# Fitting a minibinder to a charged helical face of a PCRF domain

This site posed a problem of mixed chemistry: a strip of leucine, methionine and valine side chains ran through a helical surface crowded with acidic residues. A binder had to cover the strip while finding acceptable partners for the charges around it. The target was a bacterial PCRF domain-containing protein, and the binder was an 82-residue minibinder.

Target sequence: RYDELNELLSDPDVVSDPKRLRALSKEQSGITAPVETYREYKNVNEQINETKDLLGEKLDDEMREMAKEVFAELQKEKADLEERLKLLL

Starting binder: SAEELIAFVREEGDALIGRIREVAERANDEEIRRLLSILENKMASQVEALERAEEEEVPGLRNRFLRARRVLQRVVDGLAAR

Predicted structure:
């Protein structure tokens, strides 16, 4: 349905009809936000894993502190996305 | 406007990505390059998310972008000084 909605929202006959355009745009919003948020959540989890792997290496103290700072930011973003997914789903 | 916010995020995100690539080109250390790659991918993902966001989502995504950018900019500067 997502791909179908994107095609319909590009249709000249649809974009010229305010009621149809509004209805289709509203349906698309309800689908797009969960899909994009979930993709971002998957990306953040991958980045957390990559940073965790780096922290498993032998690093000097300065490098380890910078990697920890990145890891902490990614964890905050993960938590934010989890809250947003609860609201969207 | 959402268009102005998206343009701002694209400009700021692309600038940081460019700096990350410059620092990575000069890096002597594989661990530095690995961390820079994580930062680049993270910033690129946030730019993409904001470009596709609905108007109601933009303020929240903008705030997450600015927080992440601040952290990543600081880390990039630290890596560049090495």

All structures and outcomes here were computed, and none was tested by experiment. Each mutant was built on the best design so far, the current lead, and compared with it.

## The acidic patch and the target's loop

The first mutant, Arg67→Gln on binder helix 3, sent predicted binding down. The arginine had packed against target Glu73 and formed salt bridges with target Glu73 and Asp80, whereas glutamine only grazed Glu73 and Lys76. Binder Gln46 also lost its hydrogen bond to target Glu77. This acidic patch probably needed a long, positively charged partner, and the arginine stayed.

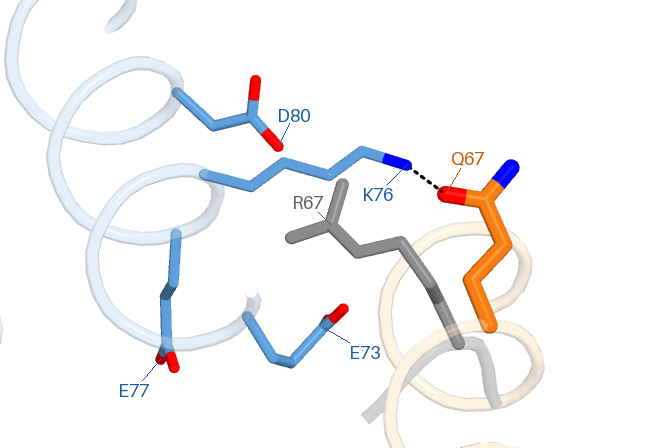
Arg67→Gln beside target Glu73, Lys76, Glu77 and Asp80, with the old side chain in gray, the new one in orange and target residues in blue. Each close-up shows one of several predicted models, with close polar atoms joined by dashes; the text counts only contacts that most of the models share.

Glu31→Gln, on helix 2, rendered the binder more potent in the prediction. The glutamate had packed on target Leu54 and Leu59 but sat near the like charge of target Glu57. Glutamine kept the packing and hydrogen-bonded to target Glu57 and the backbone of Lys58, although binder Arg34 lost its packing on target Leu54. Replacing a repelled carboxylate with a similarly shaped hydrogen-bond donor likely explained the gain. This mutant became the current lead.

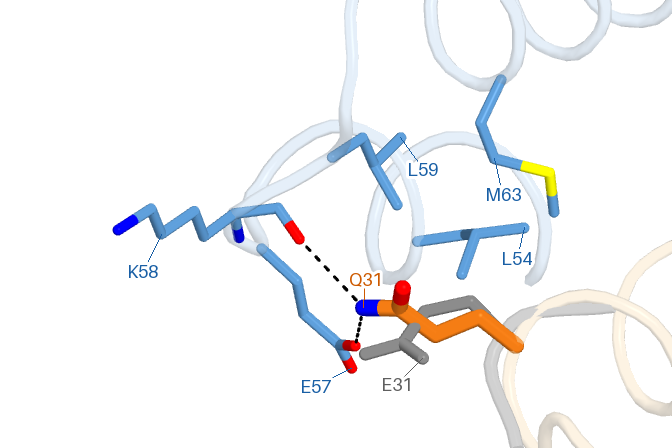
Glu31→Gln among target Leu54, Glu57, Lys58, Leu59 and Met63.

## The middle of helix 2 and the rim

Leu39→Ala made for an essentially unchanged binder in the model. Leucine had rested on target Val70, while alanine made no lasting contact, suggesting that this packing contributed little. Like every mutant that merely tied, it was not carried forward.

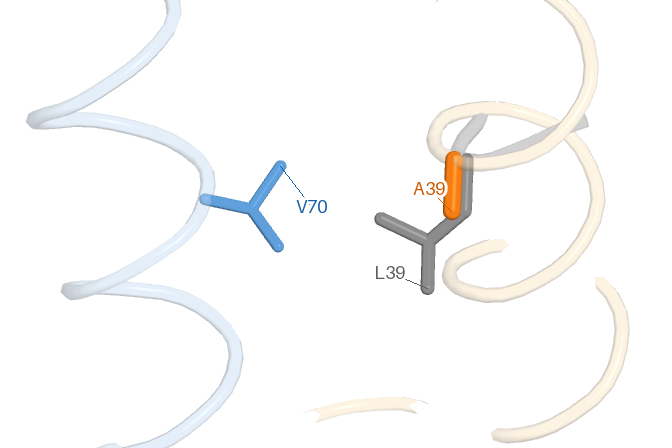
Leu39→Ala opposite target Val70.

No real change in binding was predicted for Ile38→Thr. Isoleucine had packed on target Glu50 and Thr51; the smaller, polar threonine instead packed and hydrogen-bonded with target Gln47. Nearby, binder Asn41 gained packing on that same glutamine, and binder Lys42 left target Leu74 and gained a salt bridge to Glu73. The gains and losses apparently balanced.

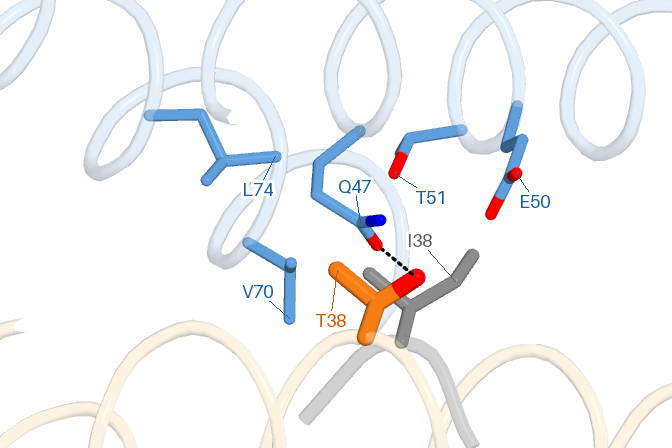
Ile38→Thr with target Gln47, Glu50, Thr51, Val70 and Leu74.

With the binder's Glu57→Gln, on helix 3, the computed verdict was no change. A salt bridge to target Arg84 gave way to simple packing. Ion pairs at an interface's edge compete with water, which may be why this one was dispensable.

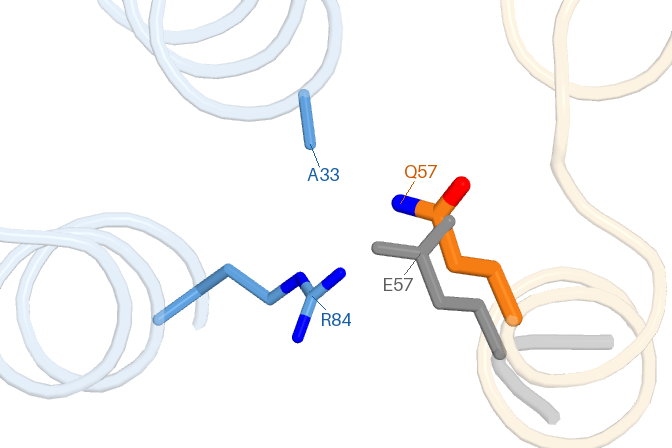
Binder Glu57→Gln near target Ala33 and Arg84.

Predicted binding also stayed put with Asn41→Ser. Asparagine had only brushed target Gln47, and serine hydrogen-bonded to it. The new bond may have been worth little more than the bonds to water it replaced.

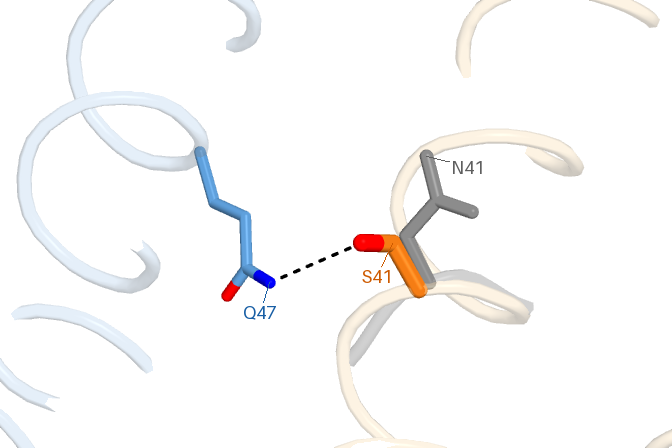
Asn41→Ser beside target Gln47.

## The nonpolar strip and the helix behind it

Together, Ile38→Leu, Arg74→His and Gly78→Trp left the binder less potent in the model. Leucine preserved the packing on target Glu50 and Thr51, but histidine gave up the arginine's salt bridge to target Glu69. Tryptophan packed on target Glu62 and Met66, where glycine had hardly made contact, while binder Leu79 lost its hold on target Met63 and Met66. Either the missing bridge or crowding by the ring could have been responsible. The mutant was dropped.

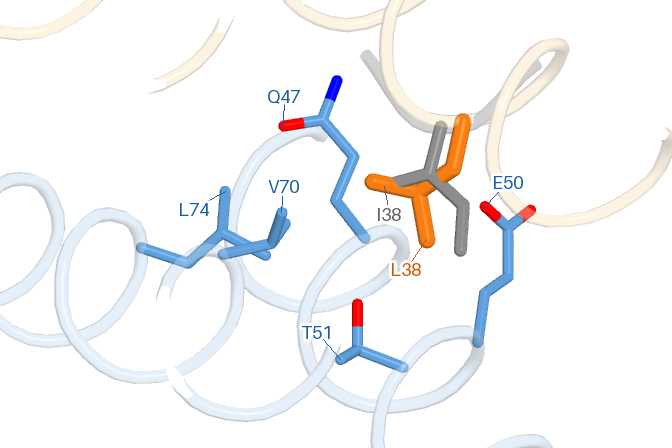
Ile38→Leu with target Gln47, Glu50, Thr51, Val70 and Leu74.

Glu12→Gln and Asp14→Asn on helix 1, combined with Glu40→Asp on helix 2, made for an equivalent predicted binder. None of these binder positions touched the target consistently, before or after. Removing negative charge away from the interface seemed to offer nothing, even against an acidic partner.

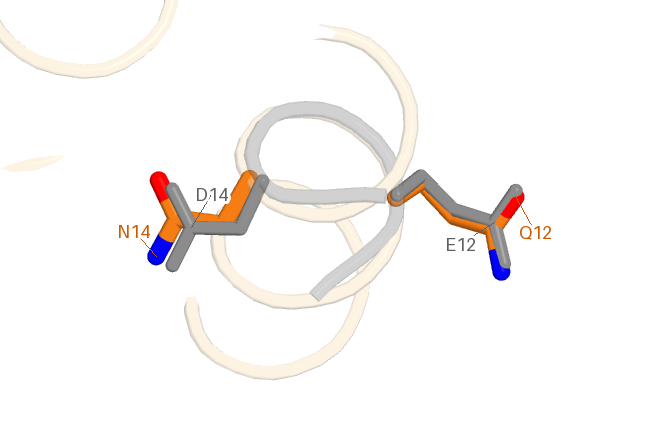
Glu12→Gln and Asp14→Asn, with no target residue near enough to draw.

For Gly18→Ala, also on helix 1, the computed change in binding was negligible. Alanine generally favors a helix more than glycine does, but neither residue had a lasting contact with the target.

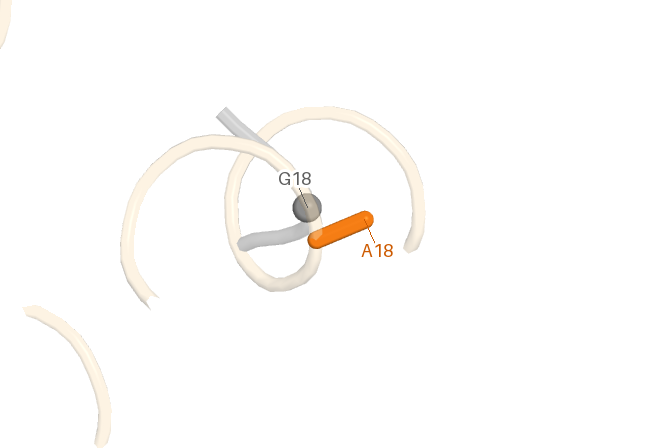
Gly18→Ala, with no target residue in range to draw.

When Leu39→Trp was introduced, the predicted verdict was severe impairment. The ring retained leucine's contact with target Val70 and reached Glu73. Binder Ile38 gained packing on target Gln47, while binder Leu79 came away from target Met63. These contacts alone did not explain so large a loss. Since alanine had been tolerated here, excess bulk between the helices was a plausible cause, and leucine was retained.

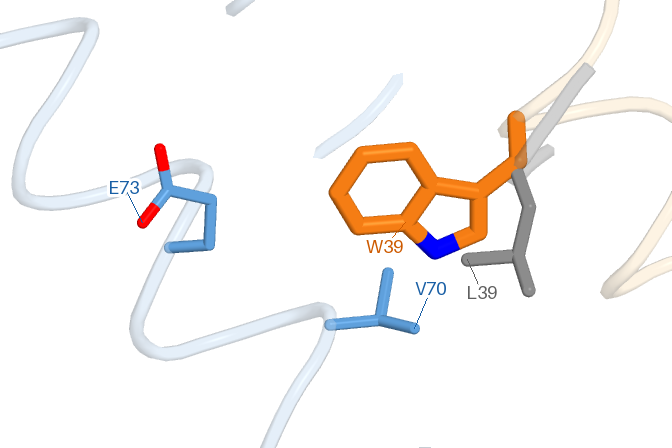
Leu39→Trp against target Val70 and Glu73.

With Gln31→Phe, Glu54→His and Val75→Trp, predicted binding fell sharply. The model could no longer place the binder reliably, so the new contacts were unknown. Previously, binder Gln31 had hydrogen-bonded to the target's loop, binder Glu54 had skimmed target Ser29, and binder Val75 had packed on target Met66 and Val70. Large rings may have overfilled the nonpolar strip, but no single substitution could be blamed, and all were discarded.

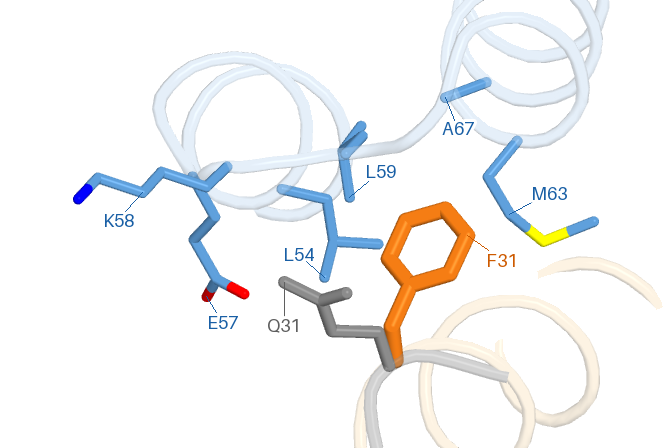
Gln31→Phe among target Leu54, Glu57, Lys58, Leu59, Met63 and Ala67.

## The polar face from target Glu36 to Glu77

Arg52→Tyr, on helix 2, left the binder about equally potent in the prediction. Arginine had formed salt bridges with target Glu36 and Glu40 while lying close to the like charge of target Arg39. Tyrosine packed on target Thr32 and Glu36, and binder Leu35 lost contact with target Met63. Giving up attraction and repulsion together may have evened out.

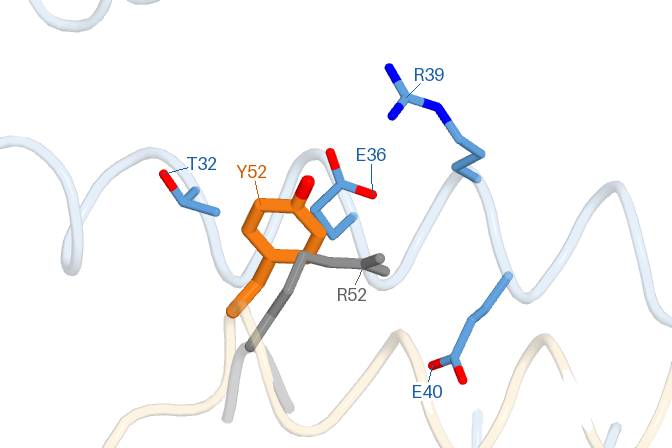
Arg52→Tyr with target Thr32, Glu36, Arg39 and Glu40.

Ala27→Ser, Leu39→Met and Ser45→Gln together made for a better predicted binder. Position 27, in a binder loop, stayed clear of the target, and methionine packed on target Val70 as leucine had. Serine 45 had scarcely reached target Asn43 and Gln47, whereas the longer glutamine packed on the former and hydrogen-bonded to the latter. Binder Lys42 gained packing on target Gln47, as did binder Glu57 on target Arg84, while binder Leu79 lost target Met63.

Gln45 showed the clearest contact change of the three, but it was never tested alone, so the credit belonged to the set. All three passed into the current lead.

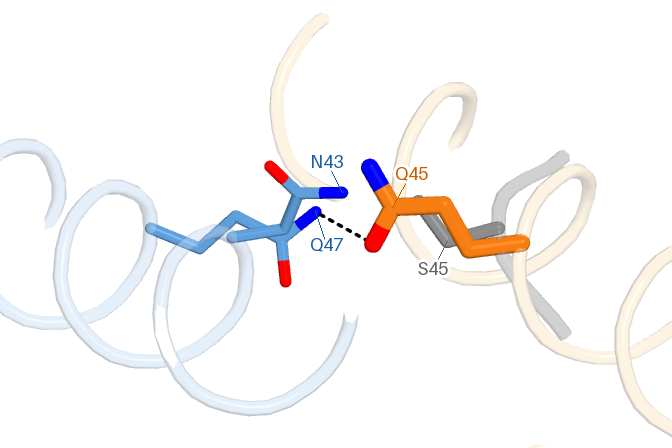
Ser45→Gln beside target Asn43 and Gln47.

The predicted effect of Arg64→Ser, on helix 3, was close to none. Arginine had bridged to target Glu40 and Glu77 and packed on Asp80 and Leu81, though close to the positive Arg84. Serine instead hydrogen-bonded to target Asp80. Binder Lys42 shifted its packing from target Gln47 and Glu77 to Glu73, adding a salt bridge, and binder Gln46 traded its hydrogen bond to target Glu77 for packing. Relieved repulsion and rearranged neighbors perhaps covered the loss.

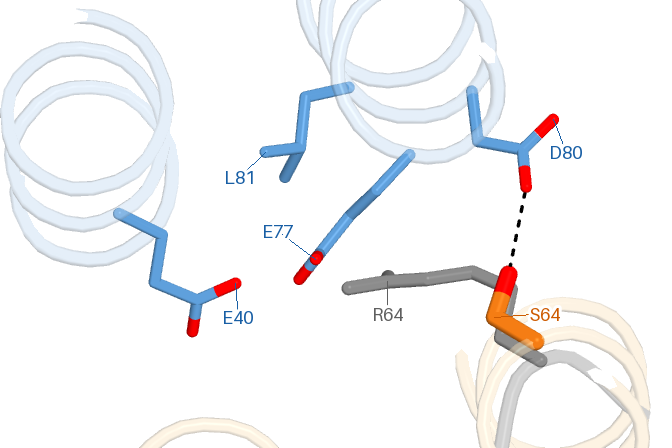
Arg64→Ser with target Glu40, Glu77, Asp80 and Leu81.

Ile38→Thr was tried again on the updated lead, and the computed verdict was no change. Isoleucine's packing on target Glu50 and Thr51 was replaced by packing on Gln47 and, this time, a hydrogen bond to Glu50. The position seemed to accept either polar or nonpolar contact.

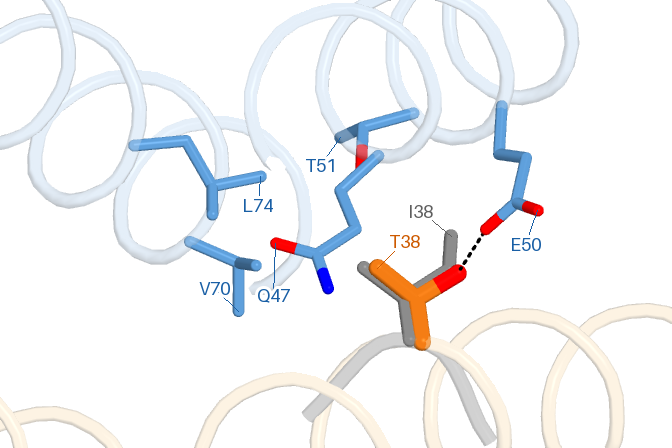
Ile38→Thr on the updated lead, with target Gln47, Glu50, Thr51, Val70 and Leu74.

With Gln31→Tyr, Ala49→Leu and Gly78→Asn, modelled binding held steady. Tyrosine kept the packing on target Leu54 and Leu59 and the hydrogen bond to target Glu57, but not the bond to the Lys58 backbone. Leucine and asparagine turned glancing contacts into packing on target Glu40 and Met66, respectively. Binder Arg34 regained target Leu54, while binder Glu57 and Arg64 lost packing on target Arg84 and Asp80. A ring could evidently fit at position 31, at least in this combination.

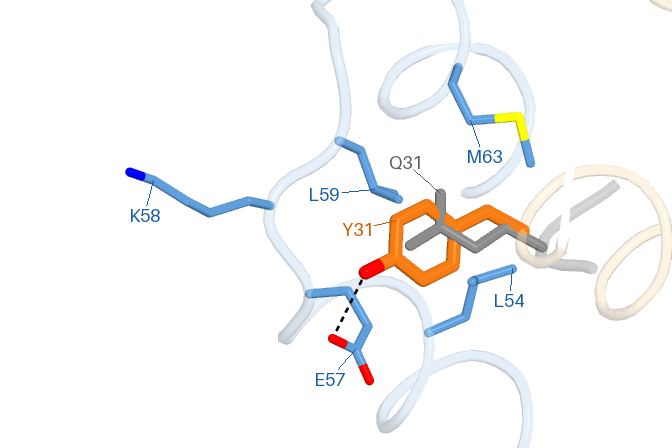
Gln31→Tyr among target Leu54, Glu57, Lys58, Leu59 and Met63.

Lys42→Asn, on helix 2, rendered the binder more potent by prediction. Lysine had packed on target Gln47, Leu74 and Glu77, forming a salt bridge with the last. Asparagine still packed on Gln47 and Leu74, and hydrogen-bonded to both Gln47 and Glu77. Binder Gln45 gained packing on target Glu40 and a hydrogen bond to Asn43. Binder Arg64 exchanged its bridge to target Glu77 for packing and lost its packing on Asp80.

A compact amide can both donate and accept hydrogen bonds, and it probably cost less to bury beside a leucine than a flexible, charged lysine did. This mutant became the current lead.

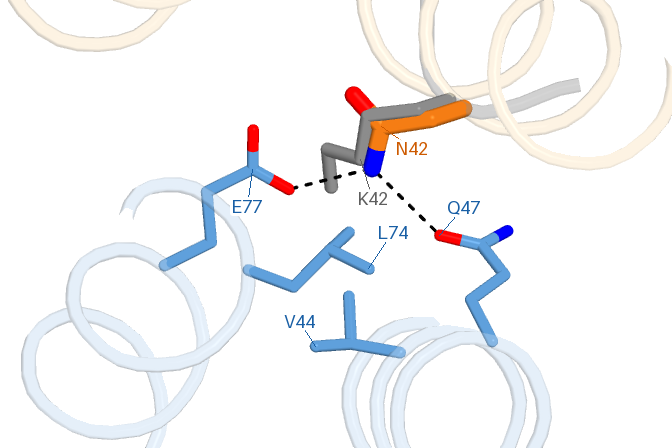
Lys42→Asn among target Val44, Gln47, Leu74 and Glu77.

## The edge at target Arg84

The binder's Glu57→Leu made for neither a better nor a worse binder in the model. Glutamate had packed and paired with target Arg84. Leucine hardly touched it, although binder Leu61 picked up packing there. As with glutamine, the salt bridge appeared expendable.

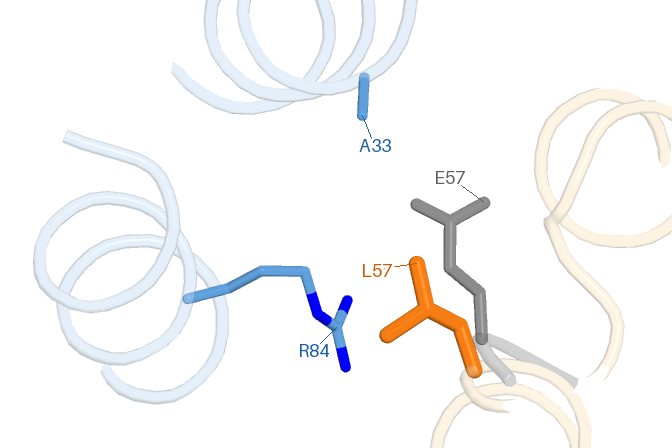
Binder Glu57→Leu near target Ala33 and Arg84.

For the binder's Glu57→Asp, the predicted change was again negligible. The shorter acid kept both the packing and the salt bridge with target Arg84, consistent with a position indifferent to modest changes in length or charge.

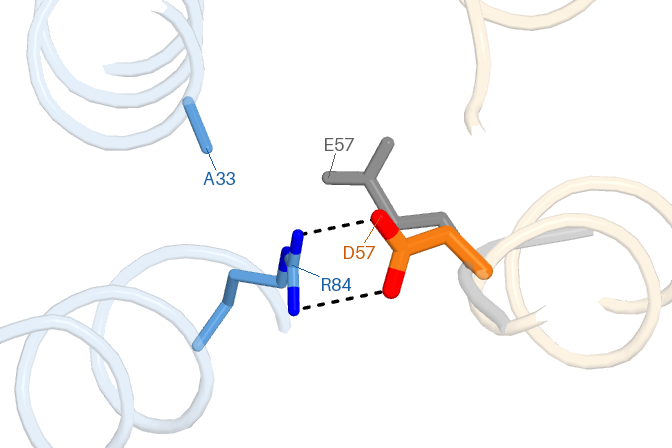
Binder Glu57→Asp near target Ala33 and Arg84.

## What the target asked of a binder

The best design carried Ala27→Ser, Glu31→Gln, Leu39→Met, Lys42→Asn and Ser45→Gln. It was predicted to bind far better than the starting design, with a confidently modelled interface.

Final binder: SAEELIAFVREEGDALIGRIREVAERSNDEQIRRLLSIMENNMAQQVEALERAEEEEVPGLRNRFLRARRVLQRVVDGLAAR

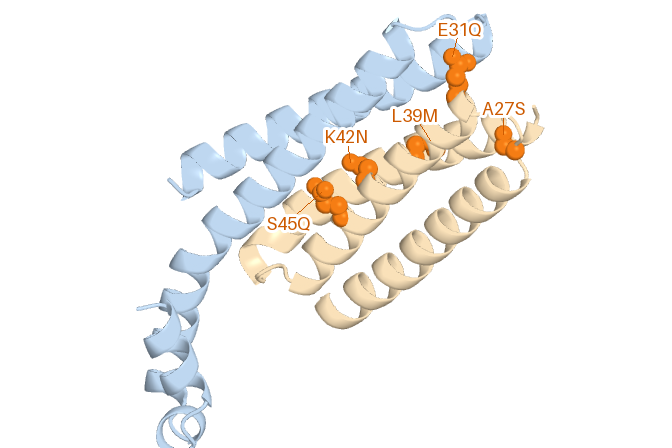
The final complex, with the target in pale blue, the binder in pale orange and the side chains that differ from the start as orange spheres.

The predictions favored aliphatic cover over the target's Leu54, Met63, Met66, Ala67 and Val70. Binder Ile32, Leu35, Met39, Val75 and Leu79 supplied it, although several were never varied. Along helix 2, they favored neutral amides: Gln31 at the target's loop, Asn42 between target Gln47 and Glu77 and, with less direct evidence, Gln45 by target Asn43.

On helix 3, they favored keeping Arg67 against target Glu73 and Asp80, and possibly Arg74 against target Glu69. The charges at binder positions 52, 57 and 64 were replaceable, and the helix 1 substitutions brought nothing. The features to avoid were an acid at position 31, loss of the arginine at 67 and tryptophan at 39, with tryptophans at 75 and 78 also suspect.